# Reviewing nanobody mutations against a Listeria HTH crp-type protein

The target is an HTH crp-type domain-containing protein from Listeria.

Target sequence: MEYLDYYRILKKDKFIENMVRQELTGKKRHFQKGDRMPLEKDRILLIDRGALILCNESTFLRCFKMDDYIYAIDPQDNQIGEMALEAAEQTTLREYDAREFLNYLEQKHLLSNFFLQELGKAQKWSYRQTKRVLISAEERVISVLQELVEQFGKEIAQGIVILPKWIKIVTLAKLSGCSRNMASRSIQNLKDKDIITQENMPWQINYKALANLYN

Starting nanobody (the binder), numbered sequentially along the chain: QVQLQESGGGLVQPGGSLTLSCAASGYTFSNNIVGWFRQAPGKENEGVAAISAFSGATTYADSVKGRFTISRDNAKDTVYLRMNSLKPEDTAIYYCASFDRFNNVPGLADYWGQGTQVTVSS

Computed backbone of the complex, before any changes:
């Protein structure tokens, strides 16, 4: 079995996440919807349930779900102090000291696997954000919605996914860097095309039709 | 105090080339997305090209693919837009904009330059 095949198996099974939950003592944290915490250096967070949104005062930047890690490991990044995590729904997580966490993975010979996993996520996110800076507000709303379907969509019928209730017009507007009116217009256009098939929250979405918009 | 300054604009004949530069002062591009945007007379601002300092990823508007190349020199905190095979339609004021890697949304650029004029005519 080649290394990349082994790596893919470990990643799919959430092996590192499950092992860390069982073998490292982390500080358990609980948040209600809307609670905020600062993004702190030298900590690694692992989400057990719920969702967190990386944000600053006026914008939402990135959503995190169960089994995601959140960390800030570049001490020279002065902009981290302006960032917070907001709970999109009731959320539980574990907080680890970063040095202890990384040393544990090194002792288990899993540090390279962890970094490869997290680098892959960072590269995917960076590519997506680079594309978003060139496109229109309407196209950004659709791109953000496509990402949220990938992260949080639950299939309820063939080709149809449902999104969590916390994903609504204001959420899309903040993640897309546009007005609520623009986000609402974009969603109405998707309803007119029968890509969103239900008028009320939570939205039901034809994910293949959505995926084919703007490639 | 952060300032972005574009340079390299000018008058050029169709088919010609120009290279635009965007230099930062009081700021380092190394962790940011930098984009070039343009506004032609009577038209809305449009995105032209962007580059990620983090991943090196580049992207281009369809109207300039194959003709324009974005690049960066982090040692000089400068981003370049090399424009080849220029057409009259490329006539516009060109702006650079810097996006924090945590605020990488076009409507929320952290910094904008003052712009440089590019005119393509015979």
């Amino acid at each position: 079995m080649e290394y990349l095949d082994y790596y893919r198996i470990l990643k799919k099974d959430k092996f590192i996440e499950n092992m860390v939950r069982q073998e490292l003592t982390g500080k358990k944290r609980h948040f209600q919807k809307g609670d905020r915490m600062p993004l702190e250096k030298d900590r690694i967070l692992l989400i057990d349930r719920g969702a967190l949104i990386l944000c600053n005062e006026s914008t939402f930047l990135r959503c995190f779900k169960m089994d995601d890690y959140i960390y800030a490991i570049d001490p020279q990044d002065n902009q981290i102090g302006e960032m917070a995590l907001e709970a999109a729904e009731q959320t539980t997580l574990r907080e680890y000291d970063a040095r202890e966490f990384l040393n544990y993975l090194e002792q288990k010979h899993l540090l390279s696997n962890f970094f490869l996993q997290e680098l892959g996520k960072a590269q995917k996110w960076s590519y997506r954000q680079t594309k978003r800076v060139l496109i229109s507000a309407e196209e950004r709303v659709i791109s953000v919605l496509q990402e949220l379907v990938e992260q949080f969509g639950k299939e309820i019928a063939q080709g149809i996914v449902i999104l969590p209730k916390w994903i609504k017009i204001v959420t899309l507007a903040k993640l897309s860097g546009c007005s609520r009116n623009m986000a609402s217009r974009s969603i109405q256009n998707l309803k007119d095309k029968d890509i969103i098939t239900q008028e009320n929250m939570p939205w039901q979405i034809n994910y293949k039709a959505l995926a084919n918009l703007y490639n | 105090q952060v300032q972005l300054q574009e340079s390299g604009g000018g008058l050029v004949q169709p088919g010609g080339s120009l290279t635009l530069s965007c230099a930062a002062s009081g700021y380092t591009f190394s962790n940011n997305i930098v984009g070039w945007f343009r506004q032609a007379p009577g038209k809305e601002n449009e995105g032209v090209a962007a580059i990620s300092a983090f991943s090196g990823a580049t992207t281009y508007a369809d109207s300039v693919k194959g003709r324009f190349t974005i690049s960066r020199d982090n040692a000089k905190d400068t981003v370049y837009l090399r424009m080849n095979s220029l057409k009259p339609e490329d006539t516009a004021i060109y702006y650079c904009a810097s996006f924090d890697r945590f605020n990488n949304v076009p409507g929320l650029a952290d910094y904008w330059g003052q712009g440089t004029q590019v005119t393509v005519s015979s």

All structures and binding effects here are computed, and none has been measured.

## Trial 1: I51L and S52Q

The I51L/S52Q mutant is predicted to bind far less avidly than the starting design, which is the first reference. In CDR2, S52 hydrogen-bonds to target S126, while I51 only grazes target T130. The mutant cannot be placed reliably. Glutamine may be too long to preserve the serine's bond, though I51L could also contribute.

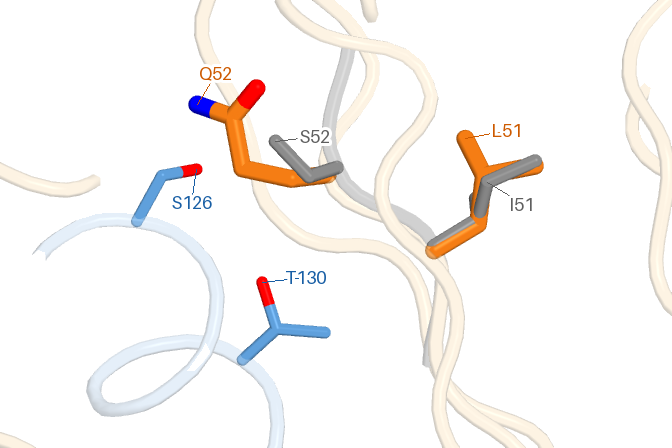
S52Q and I51L beside target S126 and T130, with old side chains gray, new ones orange and target residues blue. Only one of the repeated predictions is pictured each time, with dashes for its possible hydrogen bonds; the text follows the consensus of the predictions, so the two can differ.

## Trial 2: D100Y and N104L

In the model, D100Y with N104L seems to diminish affinity sharply. In CDR3 of the reference, D100 hydrogen-bonds to target Q79, and N104 lies against target Q129, making a backbone hydrogen bond. More hydrophobic side chains may suit these polar partners poorly, but there is no dependable mutant pose to check.

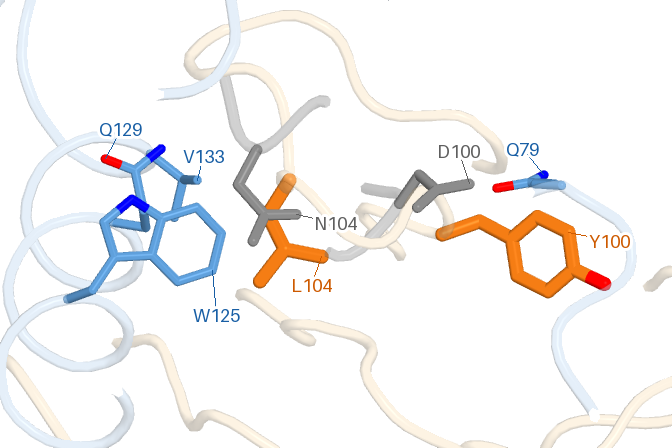
D100Y and N104L with target Q79, W125, Q129 and V133.

## Trial 3: S52R and N103S

For S52R/N103S, the computed result is a large loss of binding relative to the reference, with no clear docking position. Binder N103 only brushes target N56, T59 and L61, so suspicion falls more on S52R. Like glutamine, arginine may overshoot the space beside target S126.

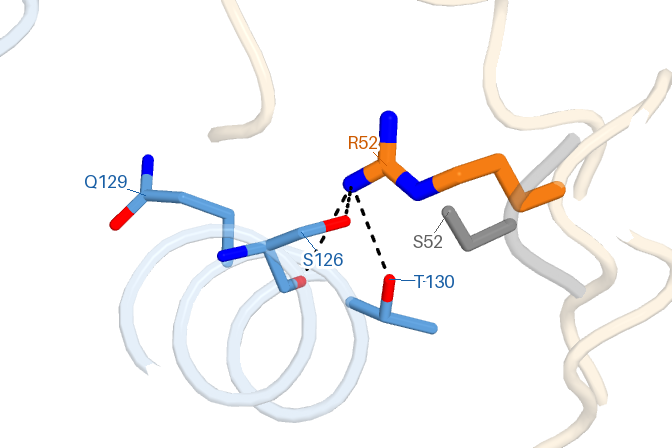
S52R with target S126, Q129 and T130.

## Trial 4: I33F and F102L

The I33F/F102L change is predicted to hurt binding badly. I33 in CDR1 rests on the target helix at Q129, T130 and V133, and F102 in CDR3 meets the hydrophobic target residues L54, L61 and M83. A ring at 33 could crowd the helix, and leucine at 102 could underfill its site, but the mutant's placement is too uncertain to tell.

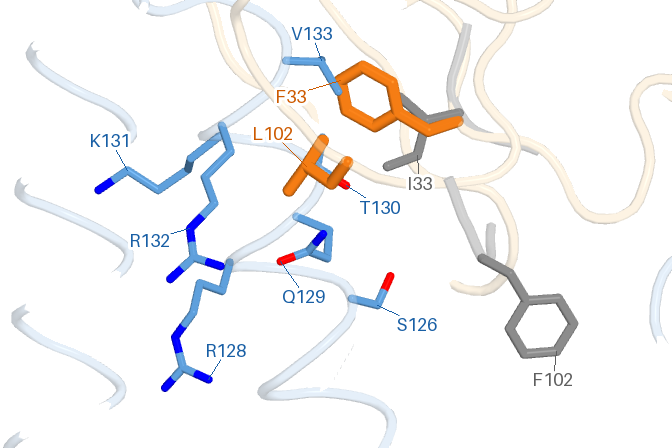
I33F and F102L laid onto the reference pose, with target residues including Q129, T130 and V133.

## Trial 5: I33T and D100T

Per the model, binding after I33T and D100T moves far below the reference, and no convincing complex emerges. Threonine keeps the branching of binder I33 but offers less nonpolar surface to target V133. At binder position 100, it removes a charge and adds a branch near target Q79. Either mutation could be responsible.

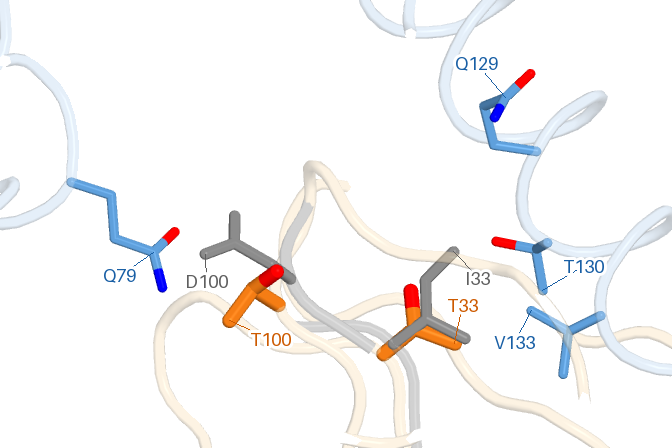
I33T and D100T with target Q79, Q129, T130 and V133.

## Trial 6: I33H and G107T

The I33H/G107T variant's predicted affinity sinks far below the reference, and its pose is unresolved. Histidine brings a polar ring to where binder I33 meets target Q129, T130 and V133. Binder G107 only skims target R140, but replacing a glycine may restrict the shape of CDR3.

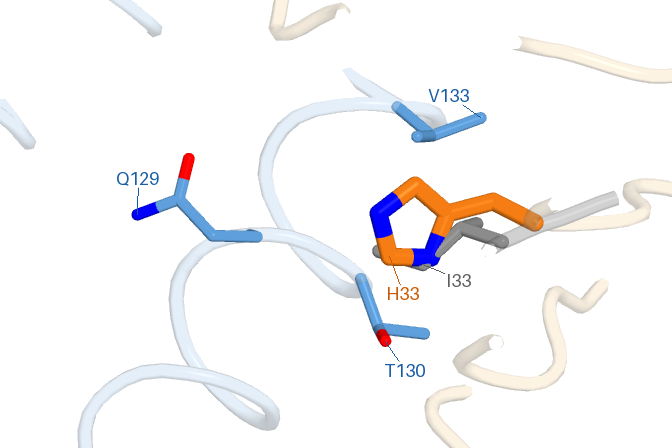
I33H with target Q129, T130 and V133.

## Trial 7: D100S and F102Y

The D100S/F102Y mutant is expected to bind more avidly than the reference, and it becomes the new reference. Binder S100 keeps the hydrogen bond to target Q79 with a smaller, uncharged side chain. Binder Y102 stays against target M83 but trades target L54 and L61 for D77 and Q79.

The tyrosine hydroxyl plausibly suits these polar neighbors, and removing aspartate may ease repulsion from target D77. Neither mutation is tested alone, so the gain belongs to the pair.

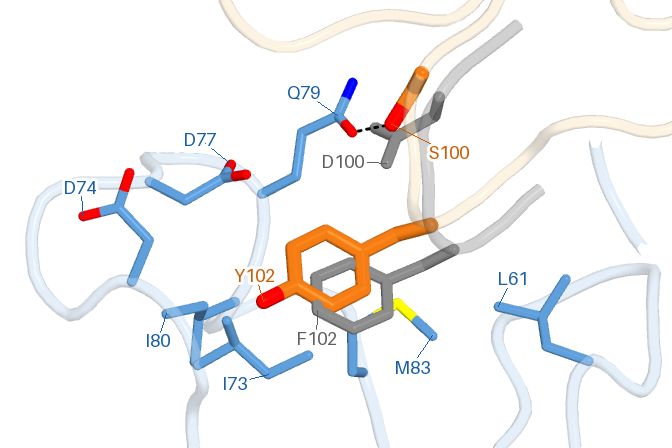
D100S and F102Y with target residues including L61, D77, Q79 and M83.

## Trial 8: A50W and T59K

A50W with T59K seems to diminish modeled affinity greatly, leaving no trustworthy pose. In CDR2 of the reference, A50 touches target L134, and T59 lies against target T130, K131 and L134. Tryptophan may not fit where a methyl group sits, and lysine may be repelled by target K131.

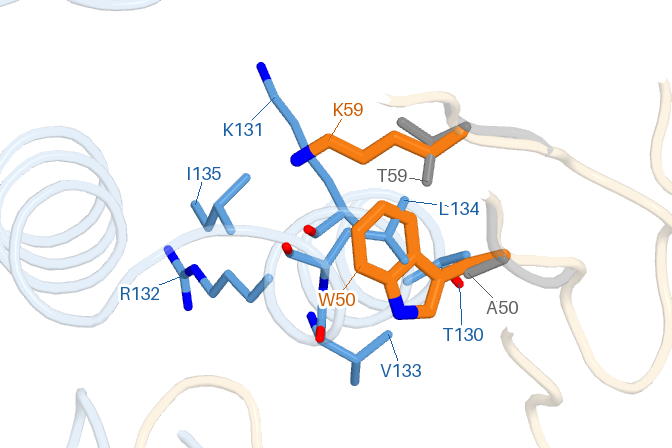
A50W and T59K laid onto the reference pose, with target T130 through I135.

## Trial 9: Y102F and L108F

For Y102F/L108F, predicted binding shows a loss relative to the reference. Binder F102 regains target L54 and L61 while keeping D77, Q79 and M83, so its contacts do not explain the decline. In CDR3, L108 grazes target T59, whereas F108 finds no lasting partner. The result fits a useful role for the Y102 hydroxyl, but L108F may carry its own cost.

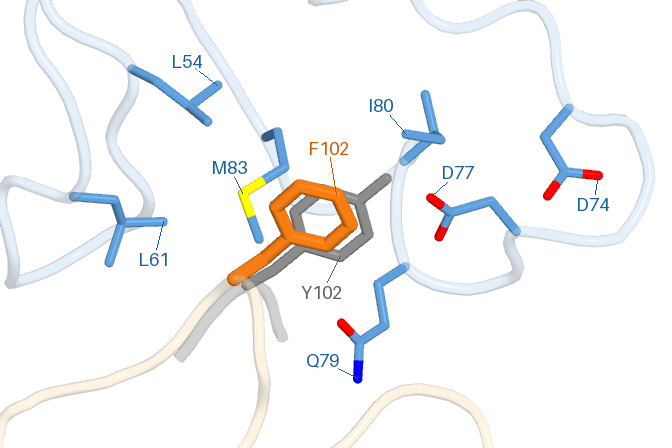
Y102F with target residues including L54, L61, D77, Q79 and M83.

## Trial 10: I33L and T59L

The I33L/T59L change severely hurts computed binding, and the binder has no settled position. Leucine matches binder I33 in size and hydrophobicity, so any cost against target Q129, T130 and V133 would probably come from shape. Binder T59L adds bulk and removes a hydroxyl beside target T130, K131 and L134, which could equally account for the loss.

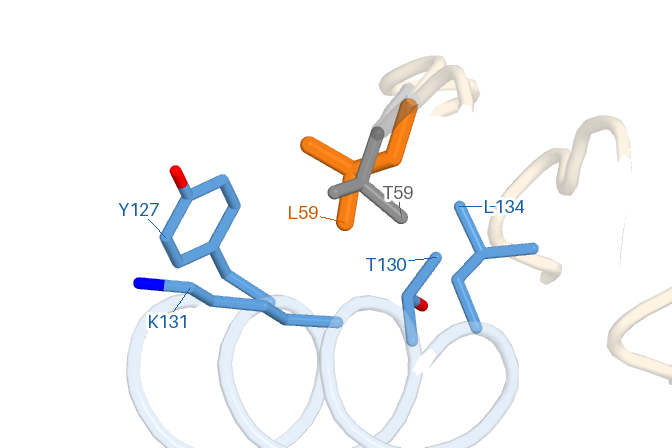
T59L with target Y127, T130, K131 and L134.

## Trial 11: I33L and A50T

Per the model, binding after I33L and A50T moves steeply downward, again without a reliable pose. Binder I33 and A50 touch neighboring target residues, V133 and L134. Shifting a branch at one position while enlarging the other may spoil a close fit to the helix.

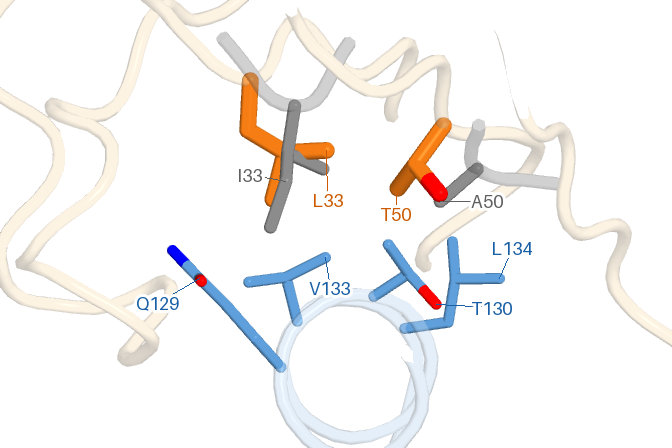
I33L and A50T with target Q129, T130, V133 and L134.

## Trial 12: F99Q and Y102W

The F99Q/Y102W variant's affinity is predicted to sink far below the reference. Glutamine removes the CDR3 ring that rests on target V133, and tryptophan needs more room than binder Y102 occupies beside target D77, Q79 and M83. Both are plausible costs, although the mutant's own contacts cannot be assigned.

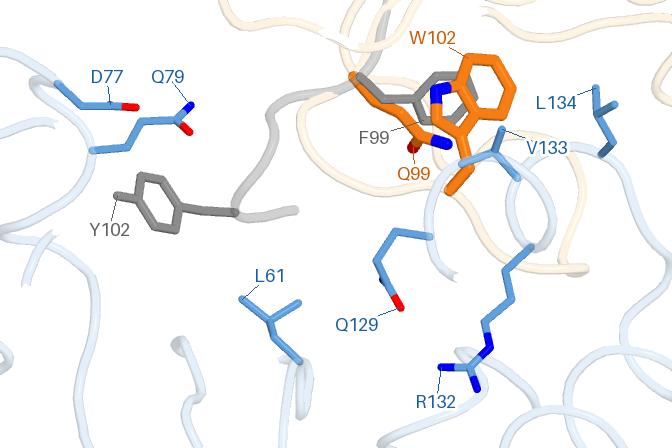
F99Q and Y102W laid onto the reference pose, with target residues including D77, Q79 and V133.

## Trial 13: S52N and A57I

By prediction, the S52N/A57I mutant should bind more avidly than the reference, and it takes over that role, carrying D100S and F102Y along. Binder N52 keeps the hydrogen bond to target S126, suggesting that asparagine is short enough where glutamine and arginine may not be. Binder A57 touches only target Y127, whereas the larger I57 also reaches target Q123 and S126.

Nearby, binder T59 leaves target L134, gaining contact with target Y127 and a hydrogen bond to the backbone of target T130. Binder R101 gains a backbone hydrogen bond to target Q129. Fuller coverage of the helix may explain the improvement, though the two mutations cannot be separated.

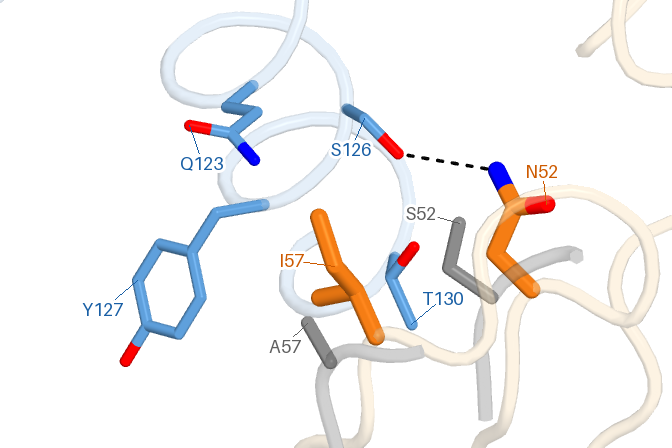
S52N and A57I with target Q123, S126, Y127 and T130.

## Trial 14: A50T and V105F

A50T with V105F seems to diminish predicted affinity drastically. Binder T50 keeps target L134, adds V133 and hydrogen-bonds to the backbone of target T130. In CDR3, V105 touches target T59 and G177, while F105 touches target S176 and G177.

Elsewhere, binder T59 loses its own bond to target T130, and framework residue F37 loses target V133 and L134. The larger side chains may win local contacts at the expense of how the whole binder sits.

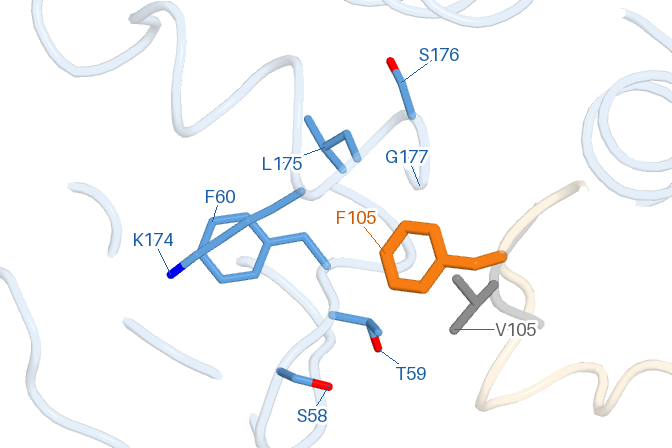
V105F with target residues including T59, S176 and G177.

## Trial 15: F54L and N103S

For F54L/N103S, computed binding is roughly at parity with the reference, which stays unchanged. F54 in CDR2 touches target A122 and S126 in the starting design, but here neither it nor L54 holds a consistent contact. Binder N103 now hydrogen-bonds to target N56, whereas S103 only brushes target N56 and T59. That bond may be dispensable, or offset by a new backbone hydrogen bond between binder Y60 and target K131.

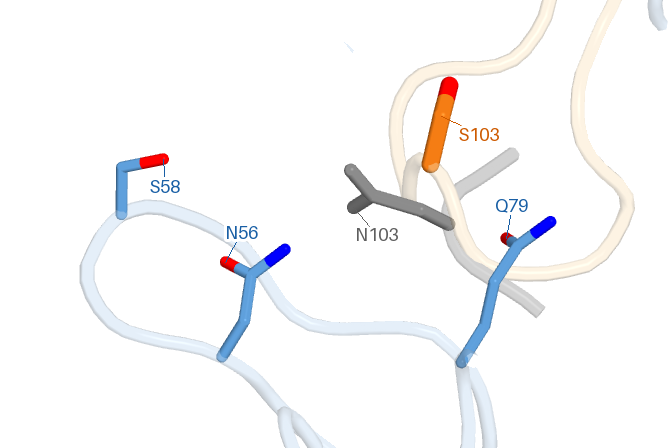
N103S with target N56, S58 and Q79.

## Trial 16: T59D and V105S

The T59D/V105S change is expected to hurt binding. Binder D59 lies against target K131 and L134, giving up threonine's contacts with target Y127 and T130, including the hydrogen bond. Binder S105 keeps target G177, leaves target T59 and hydrogen-bonds to target R140. Binder Y102 gains target L61, but binder F37 again loses target V133 and L134. The losses along the helix seem to outweigh the additions.

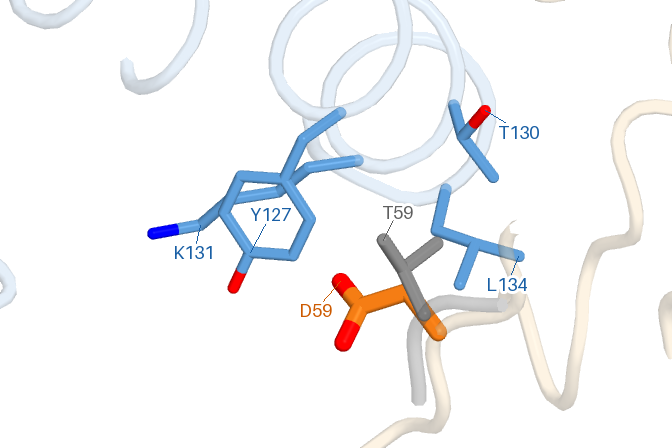
T59D with target Y127, T130, K131 and L134.

## Trial 17: I57K and P106L

Per the model, binding after I57K and P106L drops far below the reference, with no credible pose. Lysine puts a flexible, charged chain where binder I57 covers target Q123, S126 and Y127. Binder P106 rests on target R132 and R140 and makes a backbone hydrogen bond to the latter, so leucine may loosen a useful bend in CDR3.

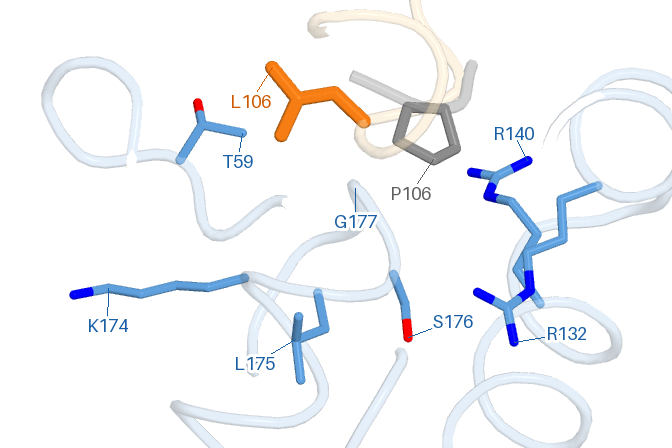
P106L with target residues including R132, R140 and G177.

## The resulting design

The best design comes from trial 13 and carries S52N, A57I, D100S and F102Y. It is predicted to bind far better than the start, with moderate confidence in the modeled interface.

Final sequence: QVQLQESGGGLVQPGGSLTLSCAASGYTFSNNIVGWFRQAPGKENEGVAAINAFSGITTYADSVKGRFTISRDNAKDTVYLRMNSLKPEDTAIYYCASFSRYNNVPGLADYWGQGTQVTVSS

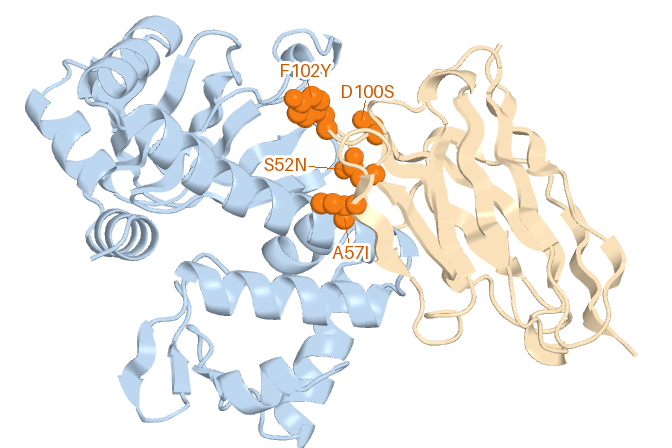
The whole final complex, with the target pale blue, the binder pale orange and the side chains changed from the start as orange spheres.

## What this target wants from a binder

The predictions favor a close fit along the target helix from Q123 to L134. Binder I33, F37, A50 and F99 supply nonpolar surface around target V133 and L134, and a branched hydrophobic residue at 57 covers the other end. Short polar side chains provide the hydrogen bonds, from binder N52 and S55 to target S126 and from binder T59 to the backbone of target T130.

In CDR3, they favor serine at 100 paired with tyrosine at 102, facing target Q79 and D77. They also favor keeping binder V105 near target G177, P106 against target R132 and R140, and the backbone bond from R101 to target Q129. Binder positions 54 and 103 appear more tolerant.

Because every trial pairs two mutations, warnings about single positions are inferences. The predictions argue against replacing binder I33, enlarging A50, placing long side chains at 52, or introducing charge at 57 or 59. They also disfavor variants that gain a local hydrogen bond while binder F37 and T59 lose their contacts with the helix.